# A nanobody against the ribonuclease P protein: sheet, helix and charge

The site on this target, the ribonuclease P protein component from Mycoplasmatota, poses a mixed chemical problem. Aromatic and aliphatic side chains on its β-strands lie close to exposed backbone, with charged and polar groups on the neighbouring helices and loops. A binder has to cover the nonpolar surface while finding partners for the polar groups it takes out of water.

Target sequence: MQKQFRLKKNWDFQKVIDNKKYVANKYLIIYFLESNEFKIGITIPKKFENSVGRNYNKRQIKAILNQMDILGYKYHFVFIARKEFCQASFKEKEEAVAQLFEKFRIYAKKRII

Starting nanobody: EVQLAESGGGLVEPGGSLRLSCAASGRTSDIISMGWGRQAPGKQRELVATIYDFMGDRYVDSVKGRFTISRDNAKNTVYLQMNSLKPEDTAVYYCNADHISRGGIGKESWGQGTQVTVSS

Structure prediction before any mutation:
């Protein structure tokens, strides 16, 4: 299940980023691209974390997303952690992701209407 | 709002070099990437090079190895070093920035452009 919802290659990530549509707070950036399916990609910049820390933060983002009702969005999303995300508590990470999906939801409704 | 001012365009012979500059002003603390696009006569504008806060620099294939993007963080200025210029590089070059607007919505800004002409 999880594998089919993941962007796998750099050119898939770049396509979403090149769409130039995104929401952000001090913790992370979410780029998005309309699609006929749901997919996600996660980037933790190497300048903030070593490979262990990057894998740790990716797992935390996945855990947060698994608790959210988001599979119905026909979008590709790219999550990009900022420095403050990597230093935040899990509670702060949850709140940051939830805040951004609320901003995205408002943005997406404007386009439908 | 973010304002972008380009400079450094001009006329150059094939094989020559130019260095473009783009100074950002206004709410520059919310910039998350800066870069360059170009538009040749009769063609669509294309992104050429981007410097990100969160990943490695990006180049379009046609300029890889010839163009280098760089940044002076203290001056909020991005540079495009263009070497081995070809007639096909003739275009108006625009500075580009992605930034965060009020409410956390992403916004894209473009400069007014600077002409680069590669001709004998």
């Amino acid at each position: 299940m999880q594998k089919q919802f993941r962007l796998k290659k750099n050119w898939d990530f770049q396509k979403v980023i090149d769409n130039k549509k995104y929401v952000a707070n001090k913790y992370l950036i979410i780029y998005f691209l309309e699609s006929n399916e749901f997919k996600i990609g996660i980037t933790i910049p190497k300048k903030f974390e070593n490979s262990v820390g990057r894998n740790y933060n990716k797992r935390q983002i996945k855990a947060i997303l698994n608790q959210m009702d988001i599979l119905g969005y026909k979008y590709h999303f790219v999550f990009i952690a900022r420095k403050e995300f990597c230093q935040a508590s899990f509670k702060e990470k949850e709140e940051a992701v939830a805040q951004l999906f609320e901003k995205f939801r408002i943005y997406a409704k404007k386009r439908i209407i | 709002e973010v304002q972008l001012a380009e400079s450094g365009g001009g006329l150059v012979e094939p094989g020559g070099s130019l260095r473009l500059s783009c100074a950002a002003s206004g709410r520059t603390s919310d910039i998350i990437s800066m870069g360059w696009g170009r538009q040749a006569p009769g063609k669509q504008r294309e992104l050429v090079a981007t410097i990100y806060d969160f990943m490695g620099d990006r180049y379009v294939d046609s300029v890889k190895g010839r163009f280098t993007i760089s940044r002076d963080n203290a001056k909020n200025t991005v540079y495009l070093q263009m070497n081995s210029l070809k007639p096909e590089d003739t275009a108006v070059y625009y500075c580009n920035a992605d930034h965060i607007s009020r409410g956390g919505i992403g916004k894209e800004s473009w400069g007014q452009g600077t002409q680069v002409t590669v001709s004998s």

All structures and effects described here come from computer predictions assessed at the interface, not from measurement. Numbering runs sequentially along each chain and follows no antibody scheme. Every edit is in the binder, and each mutant is built on and compared with the working design, the best one so far.

## The nonpolar patch and the CDR3 loop

Q: What does Phe54Pro do in CDR2?

A: It is predicted to be harmful. Phe54 rests against target Ile29, Tyr31 and Ile80, whereas the mutant cannot be placed reliably on the target. Proline probably covers too little of this nonpolar patch, and it also constrains the loop.

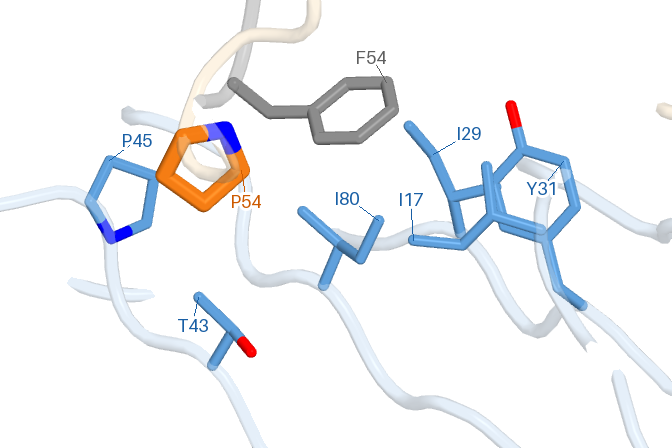
Phe54Pro near target Ile29, Tyr31 and Ile80, with the old side chain gray, the new one orange and target residues blue. In every panel, a dashed line is a polar contact in that particular model; the text goes by what most predictions agree on, which may be fewer bonds.

Q: How do Gly103Glu and Glu108Tyr fare together in CDR3?

A: Predicted binding is reduced. The Gly103 backbone hydrogen-bonds to target Lys103, and Glu108 lies against target Lys20. The mutant's position is uncertain. Lost flexibility or lost negative charge beside Lys20 could be responsible, but the edits cannot be separated.

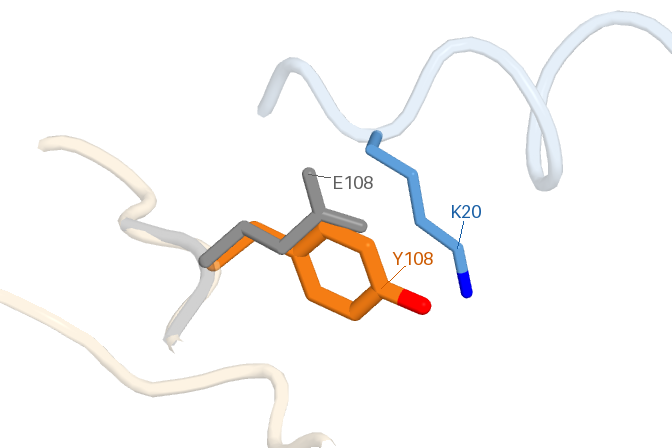
Glu108Tyr beside target Lys20.

Q: What happens with Ile32Tyr in CDR1?

A: The modelled interaction gets weaker. Ile32 nestles against target Tyr22 and Ile29, and with tyrosine no dependable arrangement emerges. A long aromatic ring may not fit where the compact, branched side chain does.

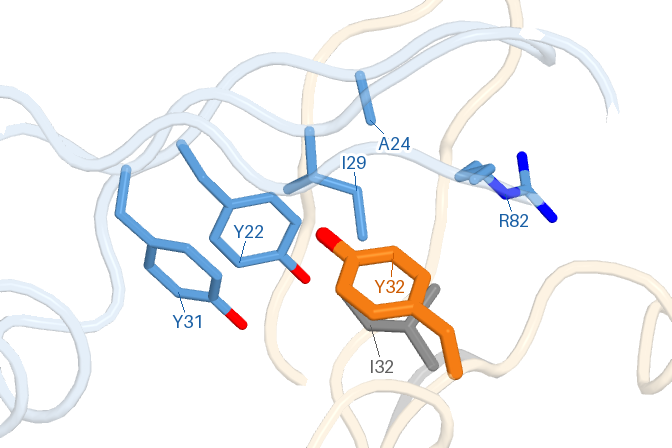
Ile32Tyr among target Tyr22, Ala24, Ile29, Tyr31 and Arg82.

Q: What about Asp98His in CDR3?

A: This edit is predicted to be harmful. Asp98 forms a salt bridge with target Lys20, touches Tyr22 and hydrogen-bonds to Tyr31. Histidine removes the negative charge and adds a bulky ring. Either might matter, but the model is too uncertain to show new contacts.

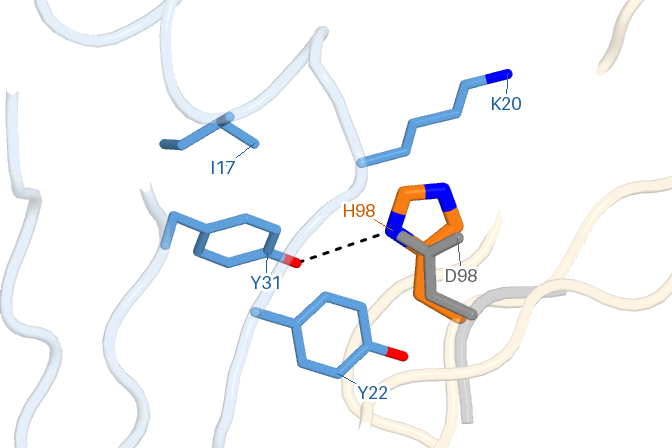
Asp98His near target Ile17, Lys20, Tyr22 and Tyr31.

Q: What follows from Gly104Glu with Gly106Pro?

A: Predicted binding is reduced. These CDR3 glycines pair backbone to backbone with the target strand, Gly104 with Ala24 and Gly106 with Tyr22. The mutant has no well-defined placement. Proline lacks the backbone NH used in strand pairing, and glutamate adds bulk, so either could disturb the fit.

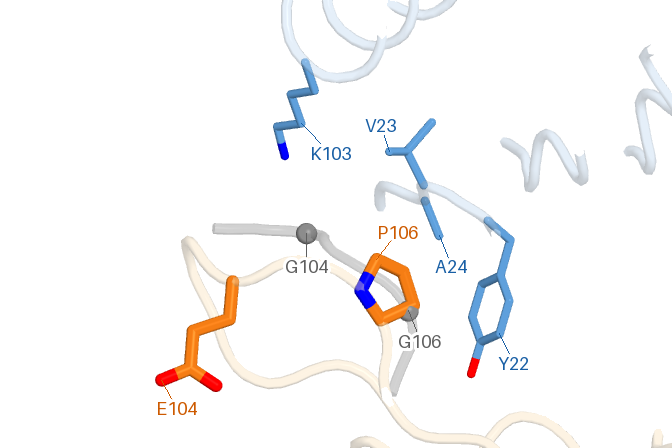
Gly104Glu and Gly106Pro, laid onto the earlier design's pose, by target Tyr22, Val23, Ala24 and Lys103.

## Around target Asp18 and Lys20

Q: How does Arg58Glu combined with Asp98Met behave?

A: The modelled interaction weakens. Arg58 in CDR2 touches target Gln14 and forms a salt bridge with Asp18, so glutamate would bring like charges together. Methionine, meanwhile, cannot reproduce the polar bonds of Asp98 to target Lys20 and Tyr31. The prediction settles on no clear complex, and neither edit can be blamed alone.

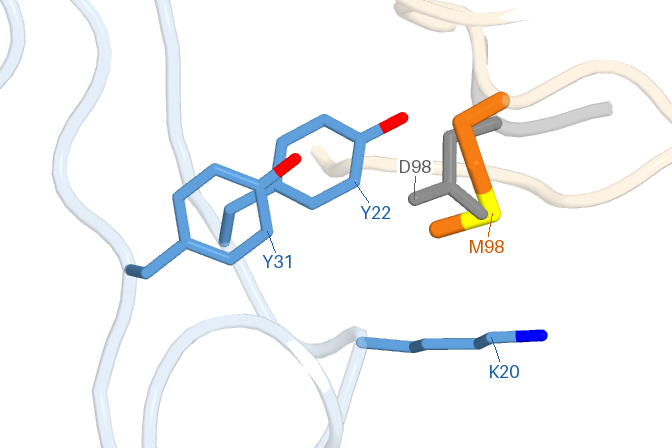
Asp98Met near target Lys20, Tyr22 and Tyr31.

Q: And Asp98Ser?

A: Predicted binding is improved. Serine gives up the salt bridge and the bond to target Tyr31, but it hydrogen-bonds to Lys20 and still touches Tyr22. Binder Glu108 also gains a hydrogen bond to target Tyr22. Charge is evidently not required here, and a small hydroxyl group may be easier to bury than a carboxylate. Ser98 enters the working design.

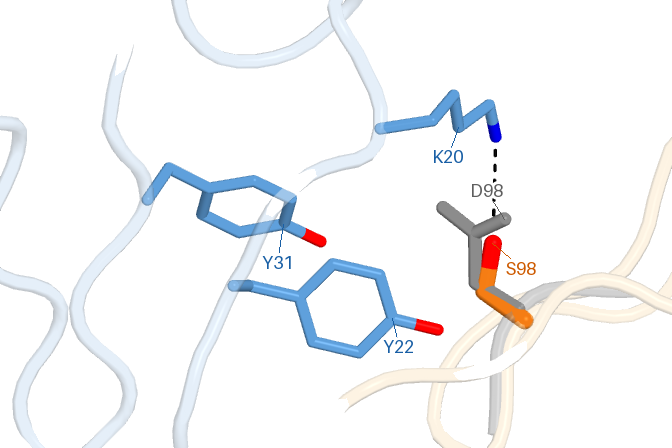
Asp98Ser near target Lys20, Tyr22 and Tyr31.

Q: What comes of Asn96Gly plus Ser98Pro?

A: The pair is predicted to be very harmful. In the working design, Asn96 only grazes target Lys20, while Ser98 hydrogen-bonds to it and touches Tyr22. The mutant yields no trustworthy placement. Together the edits remove polar groups and alter backbone flexibility, which may reshape the base of CDR3.

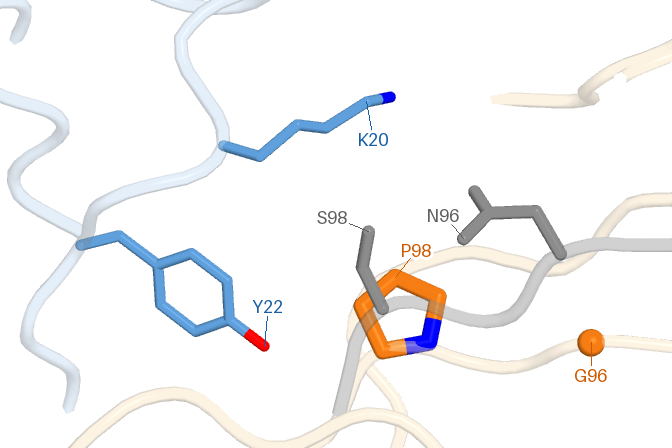
Ser98Pro and Asn96Gly near target Lys20 and Tyr22.

Q: What is the effect of Tyr52Arg with Ser98Gln?

A: The modelled interaction gets much weaker. In CDR2, Tyr52's packing against target Ile17 gives way to an arginine hydrogen bond with Gln14. Gln98 bonds to target Tyr31 instead of Lys20 and still touches Tyr22.

Neighbouring binder residues change partners too. Phe54 trades target Ile29 for Ile17, Arg58 leaves Gln14, and Glu108 swaps its bond with Tyr22 for a salt bridge with Lys20.

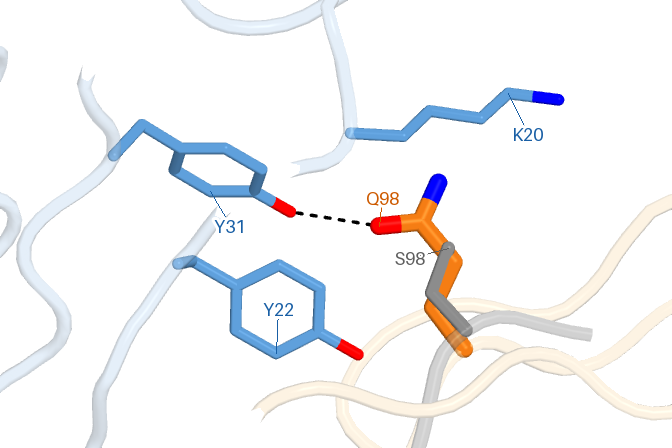
Ser98Gln, as it sits in the double mutant, near target Lys20, Tyr22 and Tyr31.

Q: What does Ser98Gln do alone?

A: Predicted binding is reduced, though less than with the pair. Glutamine lies against target Lys20 and Tyr22 and hydrogen-bonds to Tyr31, but serine's bond to Lys20 and Glu108's bond to Tyr22 disappear. A shorter side chain seems to suit this spot. The comparison also suggests that Tyr52Arg adds its own penalty, perhaps by replacing a ring beside nonpolar Ile17 with a charge.

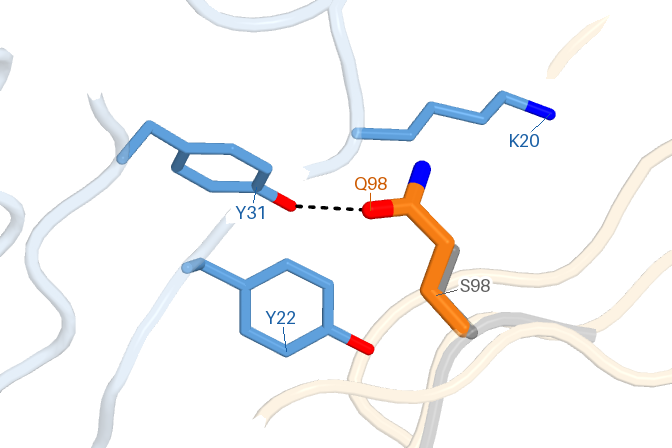
Ser98Gln alone, near target Lys20, Tyr22 and Tyr31.

## The helix at target Gln14 and Ile17

Q: How does Met55Gln turn out in CDR2?

A: It is predicted to be helpful. Methionine leans on target Ile17, whereas glutamine hydrogen-bonds to Gln14, and binder Phe54 now reaches Ile17. The design thus appears to gain a polar bond while keeping the isoleucine covered. Gln55 is carried forward.

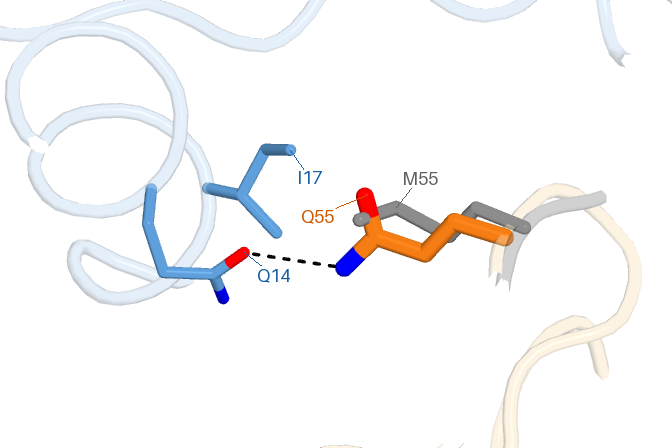
Met55Gln beside target Gln14 and Ile17.

## The strand from target Tyr22 to Ala24 and its surroundings

Q: What do His99Tyr and Ile100Thr do together in CDR3?

A: The modelled interaction gets stronger. Position 99 keeps its backbone bond to target Tyr22. Where Ile100 touched target Ala24, Thr100 lies against Tyr22 and hydrogen-bonds to it through both backbone and side chain. In exchange, binder Ser98 loses its contacts with Lys20 and Tyr22, and binder Lys107 loses its backbone bond to Tyr22.

Threonine's hydroxyl offers a plausible explanation, but neither edit is tested alone. Both join the working design.

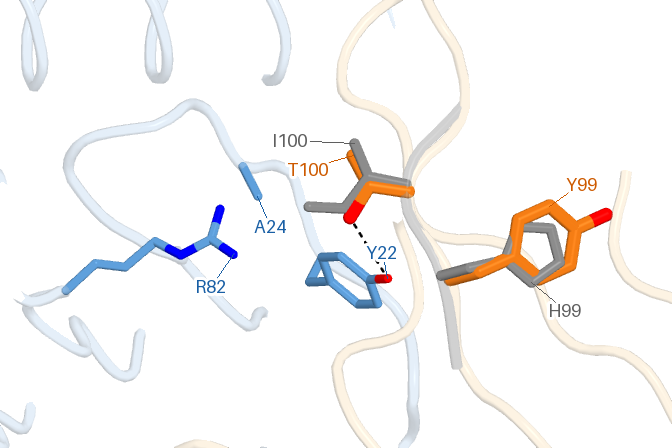
Ile100Thr and His99Tyr near target Tyr22, Ala24 and Arg82.

Q: How about Ile32Phe with Gly106Trp?

A: Predicted binding is greatly reduced, and the mutant's position on the target is unclear. Large rings replace both Ile32, which sits against target Tyr22 and Ile29, and Gly106, which pairs with the Tyr22 backbone. Crowding is plausible and would match the Ile32Tyr result, though either edit could be the cause.

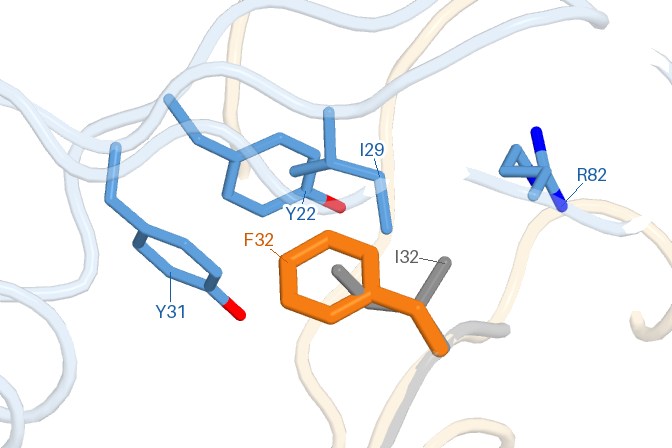
Ile32Phe, laid onto the earlier design's pose, among target Tyr22, Ile29, Tyr31 and Arg82.

Q: What does Glu108Gln change?

A: Predicted binding is essentially unchanged. Glutamine loses the salt bridge to target Lys20, but stays against that residue and hydrogen-bonds to its backbone. Target Asp18 gains contact with binder framework residue Leu47 and a salt bridge with Arg58. These changes seem to balance, and the working design keeps Glu108.

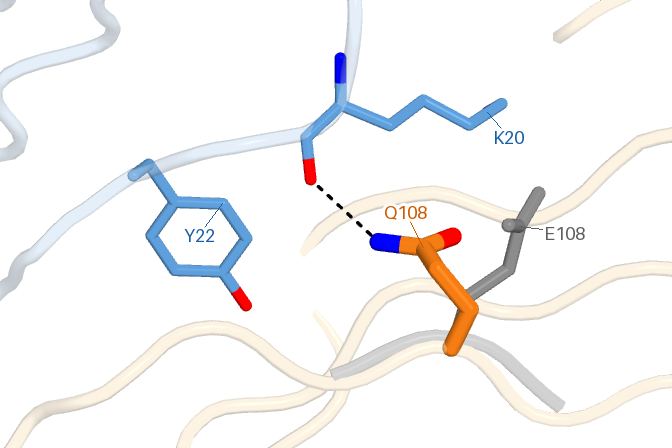
Glu108Gln near target Lys20 and Tyr22.

Q: What happens with Gly104Leu?

A: The modelled interaction becomes far weaker. Leucine touches target Ile106, but glycine's backbone pairing with Ala24 is lost. So are the hydrogen bonds from binder Thr100 to target Tyr22 and from Asn96 to Lys20.

New contacts form between binder Ile105 and target Phe32, Ser98 and Tyr22, and Arg58 and Asp18, yet they do not compensate. The added side chain probably pulls CDR3 out of alignment with the strand.

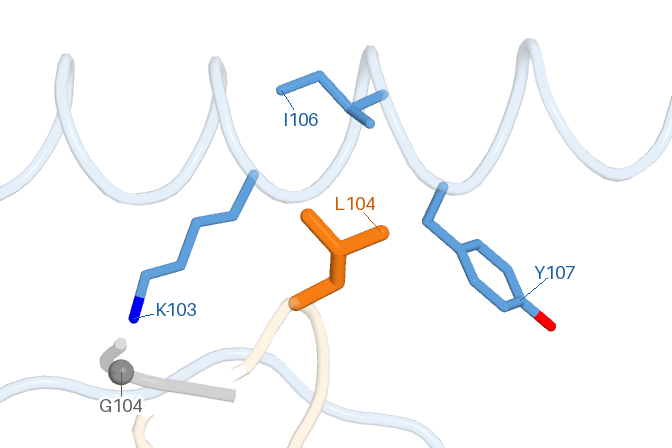
Gly104Leu near target Lys103, Ile106 and Tyr107, with the old binder laid onto the new pose.

Q: And Ile105Leu, next door?

A: It is predicted to be harmless, with no clear gain. Isoleucine only brushes target Tyr22 and Val23, and leucine does the same while also skimming Tyr107. Such light contact probably leaves little to distinguish the isomers. Ile105 stays.

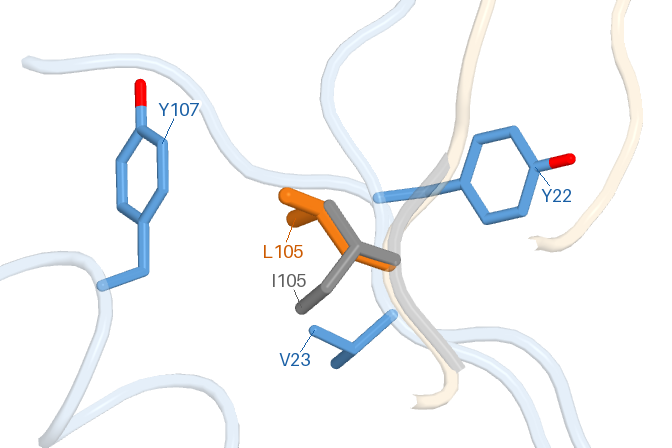
Ile105Leu near target Tyr22, Val23 and Tyr107.

## The patch around target Tyr31

Q: What does Phe54Tyr do?

A: The modelled interaction stays about the same. The ring still covers target Ile29, Tyr31 and Ile80, and tyrosine adds a hydrogen bond to Tyr31 while losing contact with Ile17. The exchange appears even, so the working design retains Phe54.

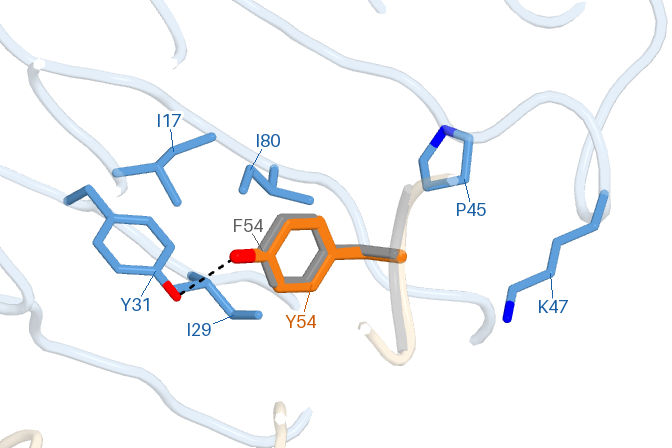
Phe54Tyr among target Ile17, Ile29, Tyr31, Pro45, Lys47 and Ile80.

## What this target wants from a binder

The best design overall carries Met55Gln, Asp98Ser, His99Tyr and Ile100Thr. Its interface is modelled with confidence, and its predicted binding is much improved over the start.

Final nanobody: EVQLAESGGGLVEPGGSLRLSCAASGRTSDIISMGWGRQAPGKQRELVATIYDFQGDRYVDSVKGRFTISRDNAKNTVYLQMNSLKPEDTAVYYCNASYTSRGGIGKESWGQGTQVTVSS

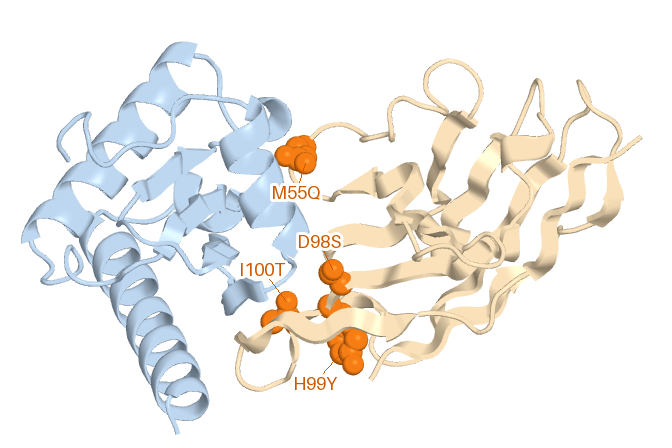
The final complex, with the target pale blue, the binder pale orange and side chains that differ from the start as orange spheres.

The predictions favor an aromatic ring at binder position 54, either phenylalanine or tyrosine, over target Ile29, Tyr31 and Ile80. Beside it, they favor compact Ile32 against target Tyr22 and Ile29. On the helix, Tyr52 covers target Ile17, and Gln55 supplies an amide for Gln14.

Along the target strand, they favor a CDR3 that pairs through its backbone, with glycine at 104 and 106 and the Tyr99 and Thr100 combination at target Tyr22. The evidence for glycine is most direct at 104. Near target Lys20, small, neutral serine is the best residue tried at 98, while position 108 accepts glutamate or glutamine. Position 105 takes isoleucine or leucine.

The predictions argue against proline at 54, tyrosine at 32, arginine at 52, larger side chains at 98 and bulk at 104. At this site, an added contact or salt bridge seems to count for less than keeping the nonpolar patch covered and CDR3 aligned with the strand.